Sequence changes in a nanobody designed against a copper amine oxidase N-terminal domain-containing protein

The target is a copper amine oxidase N-terminal domain-containing protein from Paenibacillaceae, possibly a single domain of it.

Target sequence: MKLDSTSAAVDEQAYTLEVAPFTLEGRTMVPIRFIGEALGAKVDWNAEARRVTLTKDDIKIELVIDQKDAYVNGALHVLDSPAVIREGITLVPVRFVSESMKMKVFFDDGEIVITDAKEQTGK

Starting nanobody, numbered sequentially along the chain: EVQLVESGGGLVQAGGSLRLSCAASGFTISRYLMTWYRQAPGKEREWVAAIMADGFESYADSVKGRFTISRDNSKNTVYLQMNSLKPEDTAVYYCNVDSGYSGRSFEDYWGQGTQVTVSS

The predicted pose of the binder on its target:
């Protein structure tokens, strides 16, 4: 049985989510507040442009709410599921954002695990 | 019936502060994105700030660092704390509610607003 969980872990550190992750068109969606904290990325939300920008190191991701076109350092990527707003909260595809930031994502028994790609490569 | 009532405006000298309130009725703000706009005479309505249901904030560059949006769900009210006011901030201030779902919002619903006048 899959639980609607507000729990997540990044590099074995536990987090509590404001809104439980859900699946949209086969993609796991998480709040931008969580992903910013989890990845150590700066999140900028421009409500007028309906745009979310995540930056970490030299990586910049731009998403437009309800649009499948996303940009990673200016390069176009077409998503299966766009960023969306649900219940007044902006949610983004966790795998796309995390992997664009050089992290690996695992889905294990209804849990989302995000870890540093270097750790996975070394073991 | 959805209503948004802005208050707290007034005349203030440059460098001063004001706190605006937006009291909502006909819905609960707890699950909505709430937004402040302003309109100066002869100008188009301009976005100022927004706050998500979980408290994530967004600001226009012209007010970032000086204005703070907040919400109090127990009072069904949104606030705009305006510090270091400049004459350029003179405008009628409006709040608005947005469900955030694919553009389905109360975007056509505007109250009368509250006048903020900043003298030099």
């Amino acid at each position: 049985m899959k639980l609607d969980s507000t729990s997540a872990a990044v590099d074995e550190q536990a987090y509590t989510l404001e809104v439980a992750p859900f699946t949209l068109e086969g993609r796991t969606m998480v709040p931008i507040r969580f992903i910013g904290e989890a990845l150590g990325a700066k999140v900028d939300w421009n409500a007028e442009a309906r745009r979310v920008t995540l930056t970490k190191d030299d990586i910049k991701i731009e998403l437009v709410i309800d649009q499948k076109d996303a940009y990673v350092n200016g390069a176009l990527h077409v998503l299966d599921s766009p960023a969306v707003i649900r219940e007044g909260i902006t949610l983004v595809p966790v795998r796309f954002v995390s992997e664009s930031m050089k992290m690996k994502v695992f889905f294990d028994d209804g849990e989302i695990v995000i870890t540093d790609a270097k750790e996975q490569t070394g073991k | 019936e959805v209503q948004l009532v802005e208050s707290g405006g007034g005349l203030v000298q440059a460098g001063g502060s004001l706190r605006l309130s937006c009291a909502a009725s006909g819905f609960t703000i707890s699950r909505y994105l709430m937004t402040w706009y302003r309109q100066a005479p002869g100008k188009e309505r301009e976005w100022v700030a927004a706050i998500m249901a979980d408290g994530f904030e967004s600001y226009a560059d012209s007010v970032k660092g000086r204005f703070t949006i907040s919400r109090d769900n127990s009072k069904n009210t949104v606030y705009l704390q305006m510090n270091s006011l400049k004459p350029e901030d003179t405008a009628v201030y409006y709040c608005n509610v947005d469900s955030g779902y694919s553009g389905r919002s109360f975007e056509d619903y505007w109250g009368q607003g509250t006048q903020v006048t900043v003298s030099s």

Every structure and outcome described here reflects a computational prediction of the interface, and none was measured in a laboratory.

Trial 1. L33H replaced the binder's CDR1 leucine, which rested against target Trp45. The variant came out far behind the starting design in the prediction and could not be placed reliably on the target. A polar imidazole was probably a poor substitute for an aliphatic side chain against the indole ring.

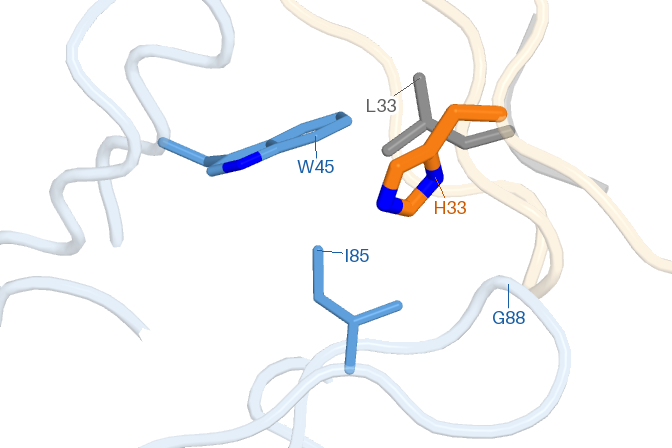
L33H overlaid on the earlier pose beside Trp45, Ile85 and Gly88, with the old side chain gray, the new one orange and target residues blue. The close-ups each come from a single predicted structure, whose polar contacts are dashed; the text counts only contacts that most of the models share.

Trial 2. Y101G removed a CDR3 tyrosine that lay against target Arg86. The variant outperformed the starting design in silico and became the current lead. Gly101 only grazed target Arg50, and binder Arg31 lost its salt bridge to target Glu87. The contacts do not explain the gain, although a less bulky loop may have settled more easily.

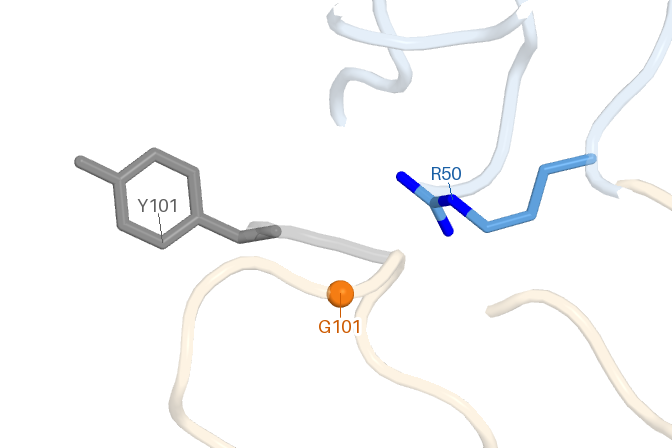
Y101G near target Arg50, with the old binder overlaid on the new pose.

Trial 3. F56Y and E57S altered CDR2, where Phe56 packed against target Ile32, Arg33, Val43 and Trp45, and Glu57 brushed Trp45. The pair was predicted to diminish binding and was dropped. Tyr56 kept all those partners and added a hydrogen bond to the Val43 backbone, while Ser57 remained peripheral. The bond may not have repaid the cost of burying a hydroxyl, though either change could have been responsible.

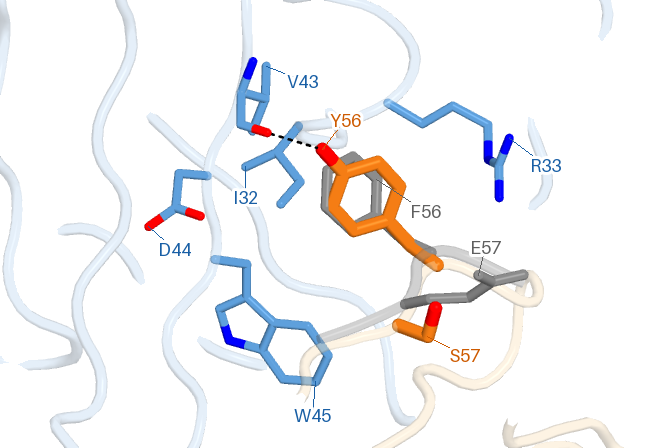
F56Y and E57S with target Ile32, Arg33, Val43, Asp44 and Trp45.

Trial 4. Y32R and D54E came together. Binder Tyr32 lightly touched target Glu87 and Gly88, whereas Asp54 lay against Glu18 and Ile89 and made a backbone hydrogen bond to Arg33. The variant badly underperformed the current lead in silico, and no dependable pose emerged. A longer acid might have crowded this site or approached the negative Glu18 too closely, but this trial alone could not separate the changes.

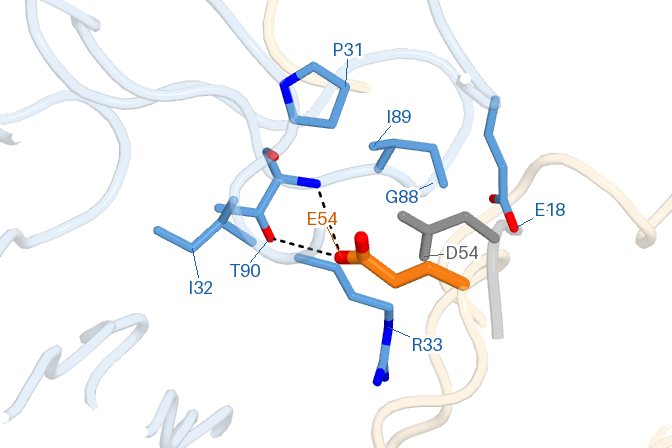
D54E with target residues including Glu18, Arg33 and Ile89.

Trial 5. L33I and E57P changed two binder residues near target Trp45, which Leu33 packed against and Glu57 scarcely reached. Predicted to boost binding, both were carried forward in the current lead. Ile33 retained Trp45 and also met target Ile85 and Gly88, Pro57 stayed marginal, and the salt bridge from binder Arg31 to target Glu87 returned. Isoleucine's branching plausibly filled this nonpolar space better, although proline may also have helped by stiffening the backbone.

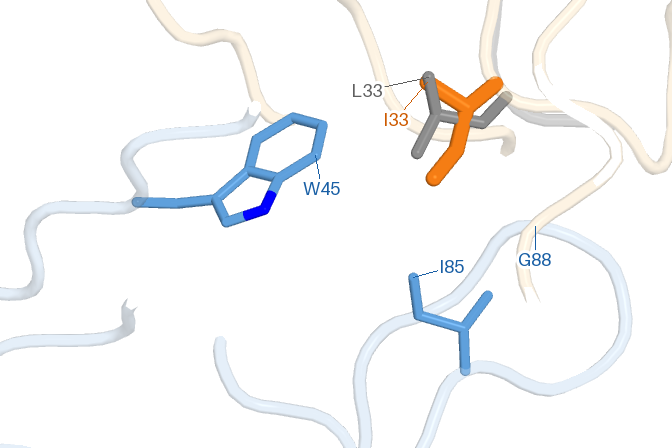
L33I with target Trp45, Ile85 and Gly88.

Trial 6. A53P and G100Q affected CDR2 and CDR3, respectively. Ala53 packed against target Gly88 and Ile89 and shared a backbone hydrogen bond with Gly88, while Gly100 just reached Ile85. In the prediction, the variant fell far behind the current lead. Gln100 packed against target Arg50 and Ile85 and hydrogen-bonded to Arg50, but both Pro53 and binder Arg31 lost their backbone bonds to Gly88. Proline lacks an amide hydrogen to donate, which makes it the likelier cause.

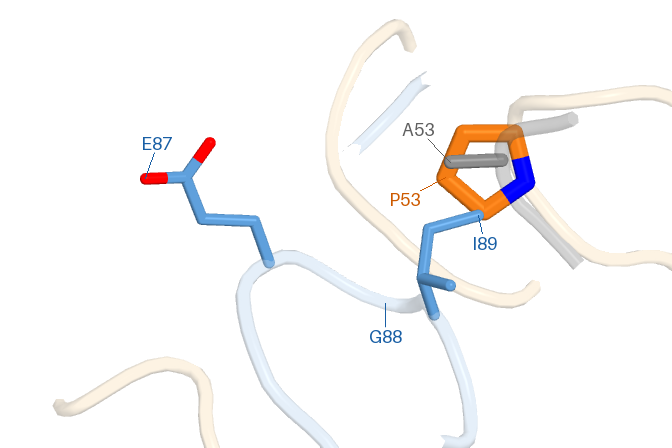
A53P with target Glu87, Gly88 and Ile89.

Trial 7. Y32R was tried alone, replacing the CDR1 tyrosine that skimmed target Gly88. It came out roughly level with the current lead in the prediction and was not kept. The arginine made equally slight contact. This tolerance pointed to D54E as the probable source of the loss in trial 4.

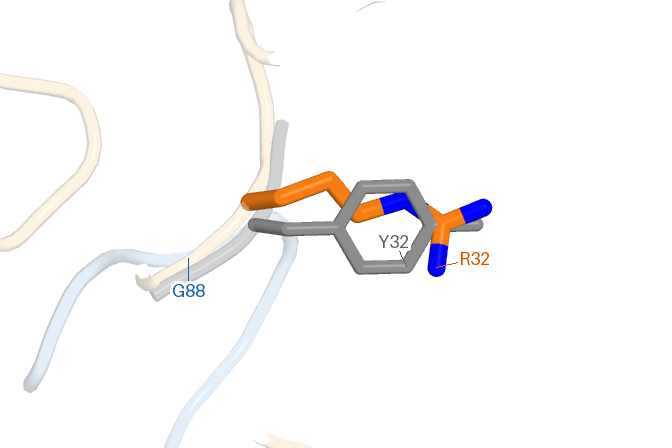
Y32R beside target Gly88.

Trial 8. E107D shortened a CDR3 acid that had no persistent contact with the target. Predicted binding was essentially unchanged, and the current lead stood. Asp107 also stayed clear of the target, so the length of this side chain presumably mattered little.

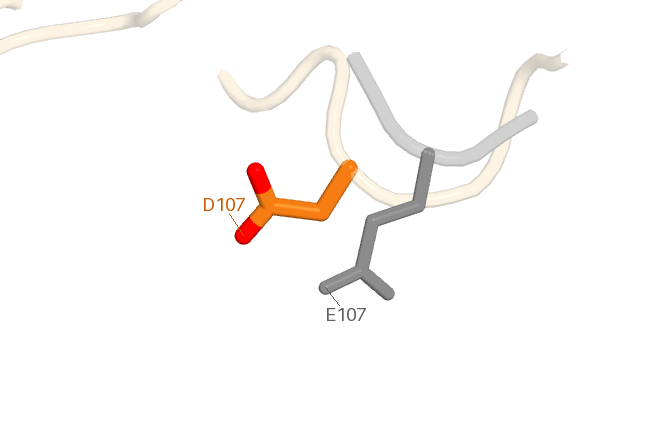
E107D, with no target residue near enough to draw.

Trial 9. M52Y and G103R enlarged two binder residues. Met52 in CDR2 nestled among target Ile32, Trp45, Ile89 and Thr90, while Gly103 in CDR3 had no regular partner. The pair was predicted to diminish binding sharply, and its placement on the target was uncertain. A rigid aromatic ring may have been too large for the space around Met52, though an effect of Arg103 could not be excluded.

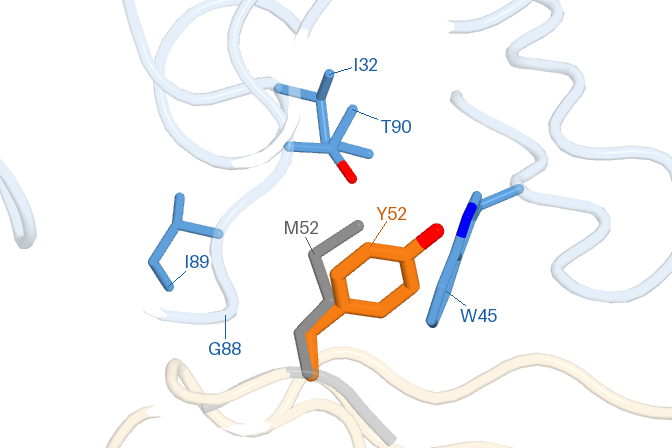
M52Y overlaid on the earlier pose, among target Ile32, Trp45, Gly88, Ile89 and Thr90.

Trial 10. A50L and G55E both added bulk to CDR2, where Ala50 sat against target Trp45 and Gly55 grazed target Arg33. This variant came out well behind the current lead in the prediction, without a trustworthy pose. Leucine might have collided with the tryptophan, or the turn might have needed glycine's conformational freedom.

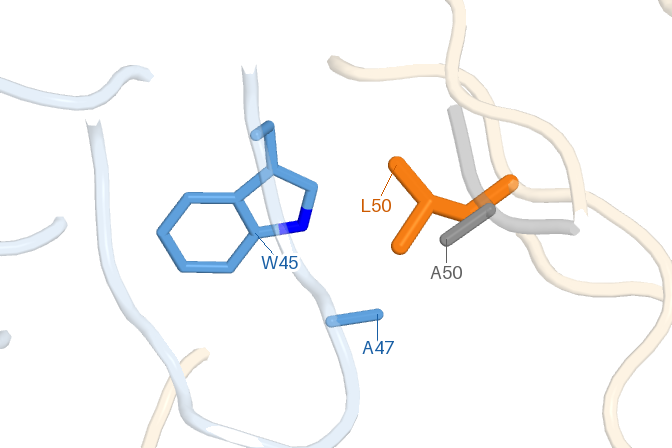
A50L beside target Trp45 and Ala47.

Trial 11. M52N and F106G replaced the methionine lying among target Ile32, Trp45, Ile89 and Thr90, and a CDR3 phenylalanine with no lasting target contact. Together they outperformed the current lead in silico, and both were retained. Asn52 gave up Ile32 but still packed against Trp45 and Ile89, and it hydrogen-bonded to both the backbone and side chain of Thr90. Gly106 remained out of contact. The compact amide seemed well matched to Thr90's polar groups, although its contribution was not isolated.

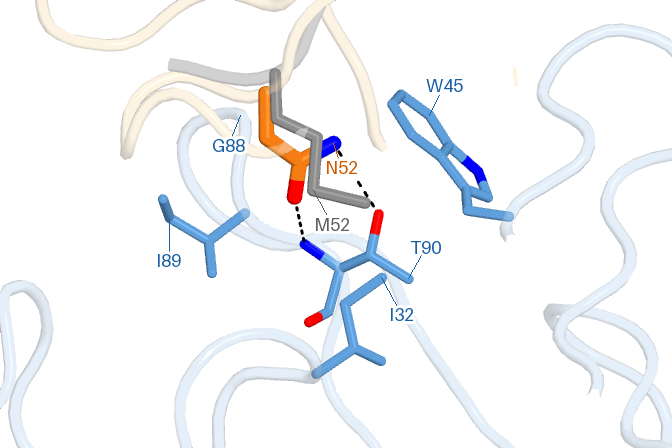
M52N among target Ile32, Trp45, Gly88, Ile89 and Thr90.

Trial 12. P57R and G101W put large side chains at two binder positions that only brushed the target, at Trp45 and Ile85, respectively. The variant underperformed the current lead in silico by a wide margin. Arg57 stayed peripheral, while Trp101 met target Arg86 and binder Ser58 met target Ala47. However, binder Ile33 lost Gly88, and Asn52 lost Ile89 and its bond to the Thr90 backbone. Consistent with trial 2, an aromatic residue at 101 may have disturbed the fit, though losing Pro57 could also have mattered.

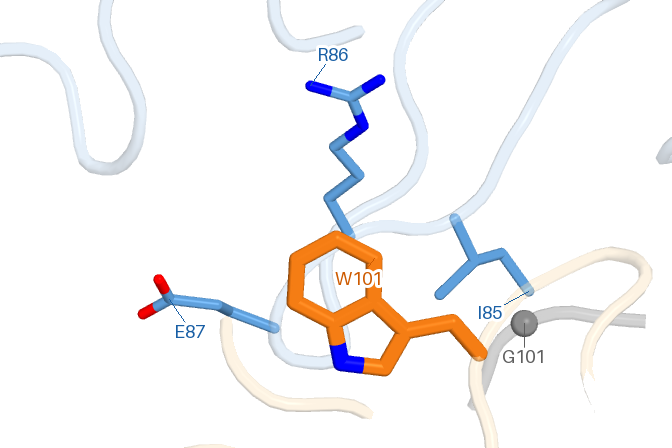
G101W with target Ile85, Arg86 and Glu87.

Trial 13. S99D introduced a negative charge in CDR3, replacing a serine that made no consistent target contact. The design performed about as well as the current lead in silico and was not adopted. Asp99 found no steady partner either, which probably explains the indifference.

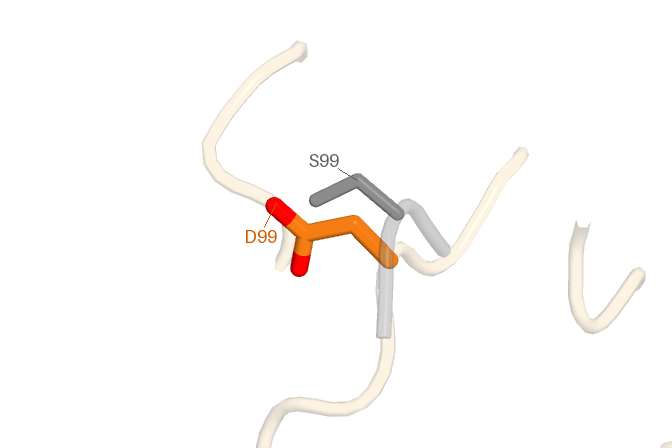
S99D, with no target residue within drawing range.

Trial 14. I51P and N52Q changed adjacent CDR2 residues. Ile51 hardly touched target Trp45, while Asn52 lay against Trp45 and Ile89 and hydrogen-bonded to Thr90. The prediction put the variant far behind the current lead and gave no convincing pose. Proline could have distorted the strand entering the loop, and glutamine's extra methylene could have carried the amide past Thr90.

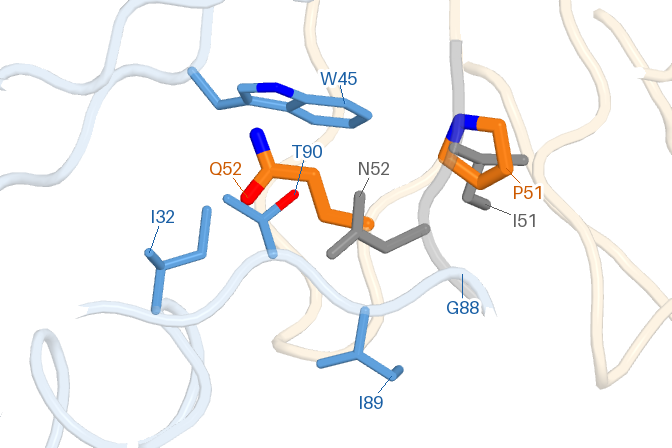
N52Q and I51P overlaid on the earlier pose, near target Trp45, Ile89 and Thr90.

Trial 15. N52S and A53P replaced the binder residues that hydrogen-bonded to target Thr90 and Gly88, respectively. A large drop in binding was predicted, and the binder's position was left unresolved. Serine may have been too short to reproduce asparagine's bonds, but proline, already implicated in trial 6, might alone have caused the loss.

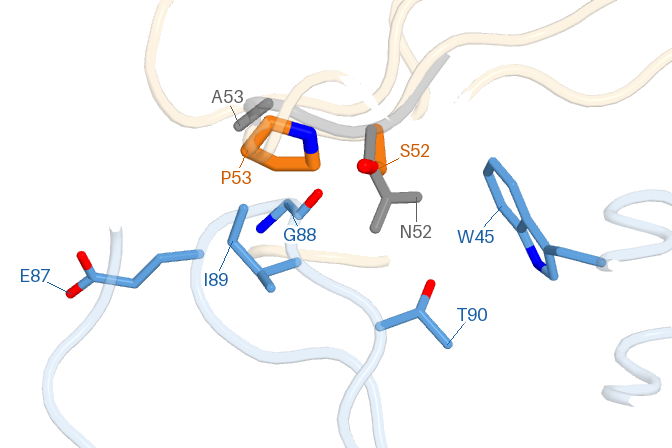
N52S and A53P overlaid on the earlier pose, near target Gly88, Ile89 and Thr90.

Trial 16. Y32G and F56V trimmed two binder aromatics. Tyr32 skimmed target Gly88, and Phe56 packed against target Ile32, Arg33, Val43 and Trp45. The variant greatly underperformed the current lead in silico. Gly32 remained marginal, and Val56 no longer reached Val43. Elsewhere, binder Arg31 lost its bond to target Gly88, Ala50 lost Trp45 and Asn52 lost Ile89, while binder Arg104 approached the similarly charged target Arg50. Valine probably underfilled its site, and glycine may have loosened CDR1.

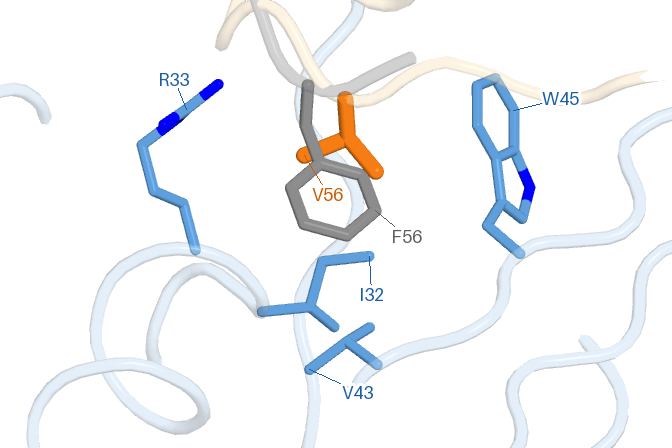
F56V with target Ile32, Arg33, Val43 and Trp45.

The best design was that of trial 11, carrying L33I, M52N, E57P, Y101G and F106G. It came out far ahead of the starting nanobody in the prediction, with a moderately confident interface.

Final sequence: EVQLVESGGGLVQAGGSLRLSCAASGFTISRYIMTWYRQAPGKEREWVAAINADGFPSYADSVKGRFTISRDNSKNTVYLQMNSLKPEDTAVYYCNVDSGGSGRSGEDYWGQGTQVTVSS

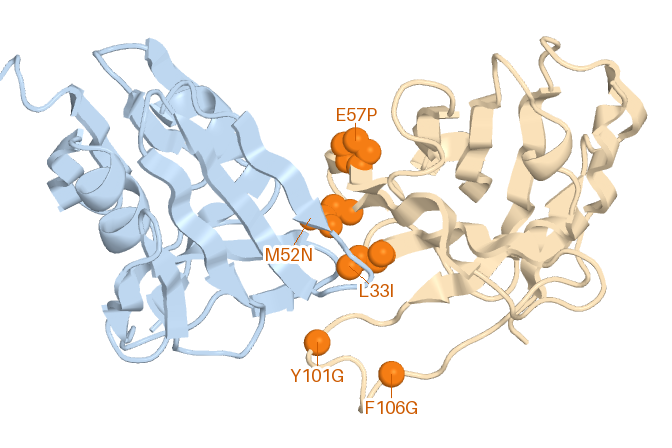
The final complex, with the target pale blue, the binder pale orange and the changed side chains as orange spheres.

Overall, the predictions favored a binder that surrounded target Trp45 with nonpolar side chains: isoleucine at 33, a small alanine at 50 and phenylalanine at 56. Around target Gly88 to Thr90, they favored precise hydrogen bonding, through the side chain of binder Asn52 and the backbones of Arg31 and Ala53. Binder Asp54 bonded to target Arg33 and appeared best kept short beside Glu18. Further support came from binder Ser58 bonding to the target backbone at Trp45 and Ala47, framework Trp47 covering target Asn46 to Glu48, and framework Lys64 pairing with target Asp44. CDR3 contributed little beyond a backbone bond from Ser102 to target Arg50.

The predictions disfavored histidine at binder position 33 and favored glycine over an aromatic at 101. With less certainty, because these changes came in pairs, they argued against proline at 51 or 53, glutamate at 54 or 55, added bulk at 50, a longer, shorter or aromatic substitute for Asn52, and a smaller or hydroxylated residue at 56.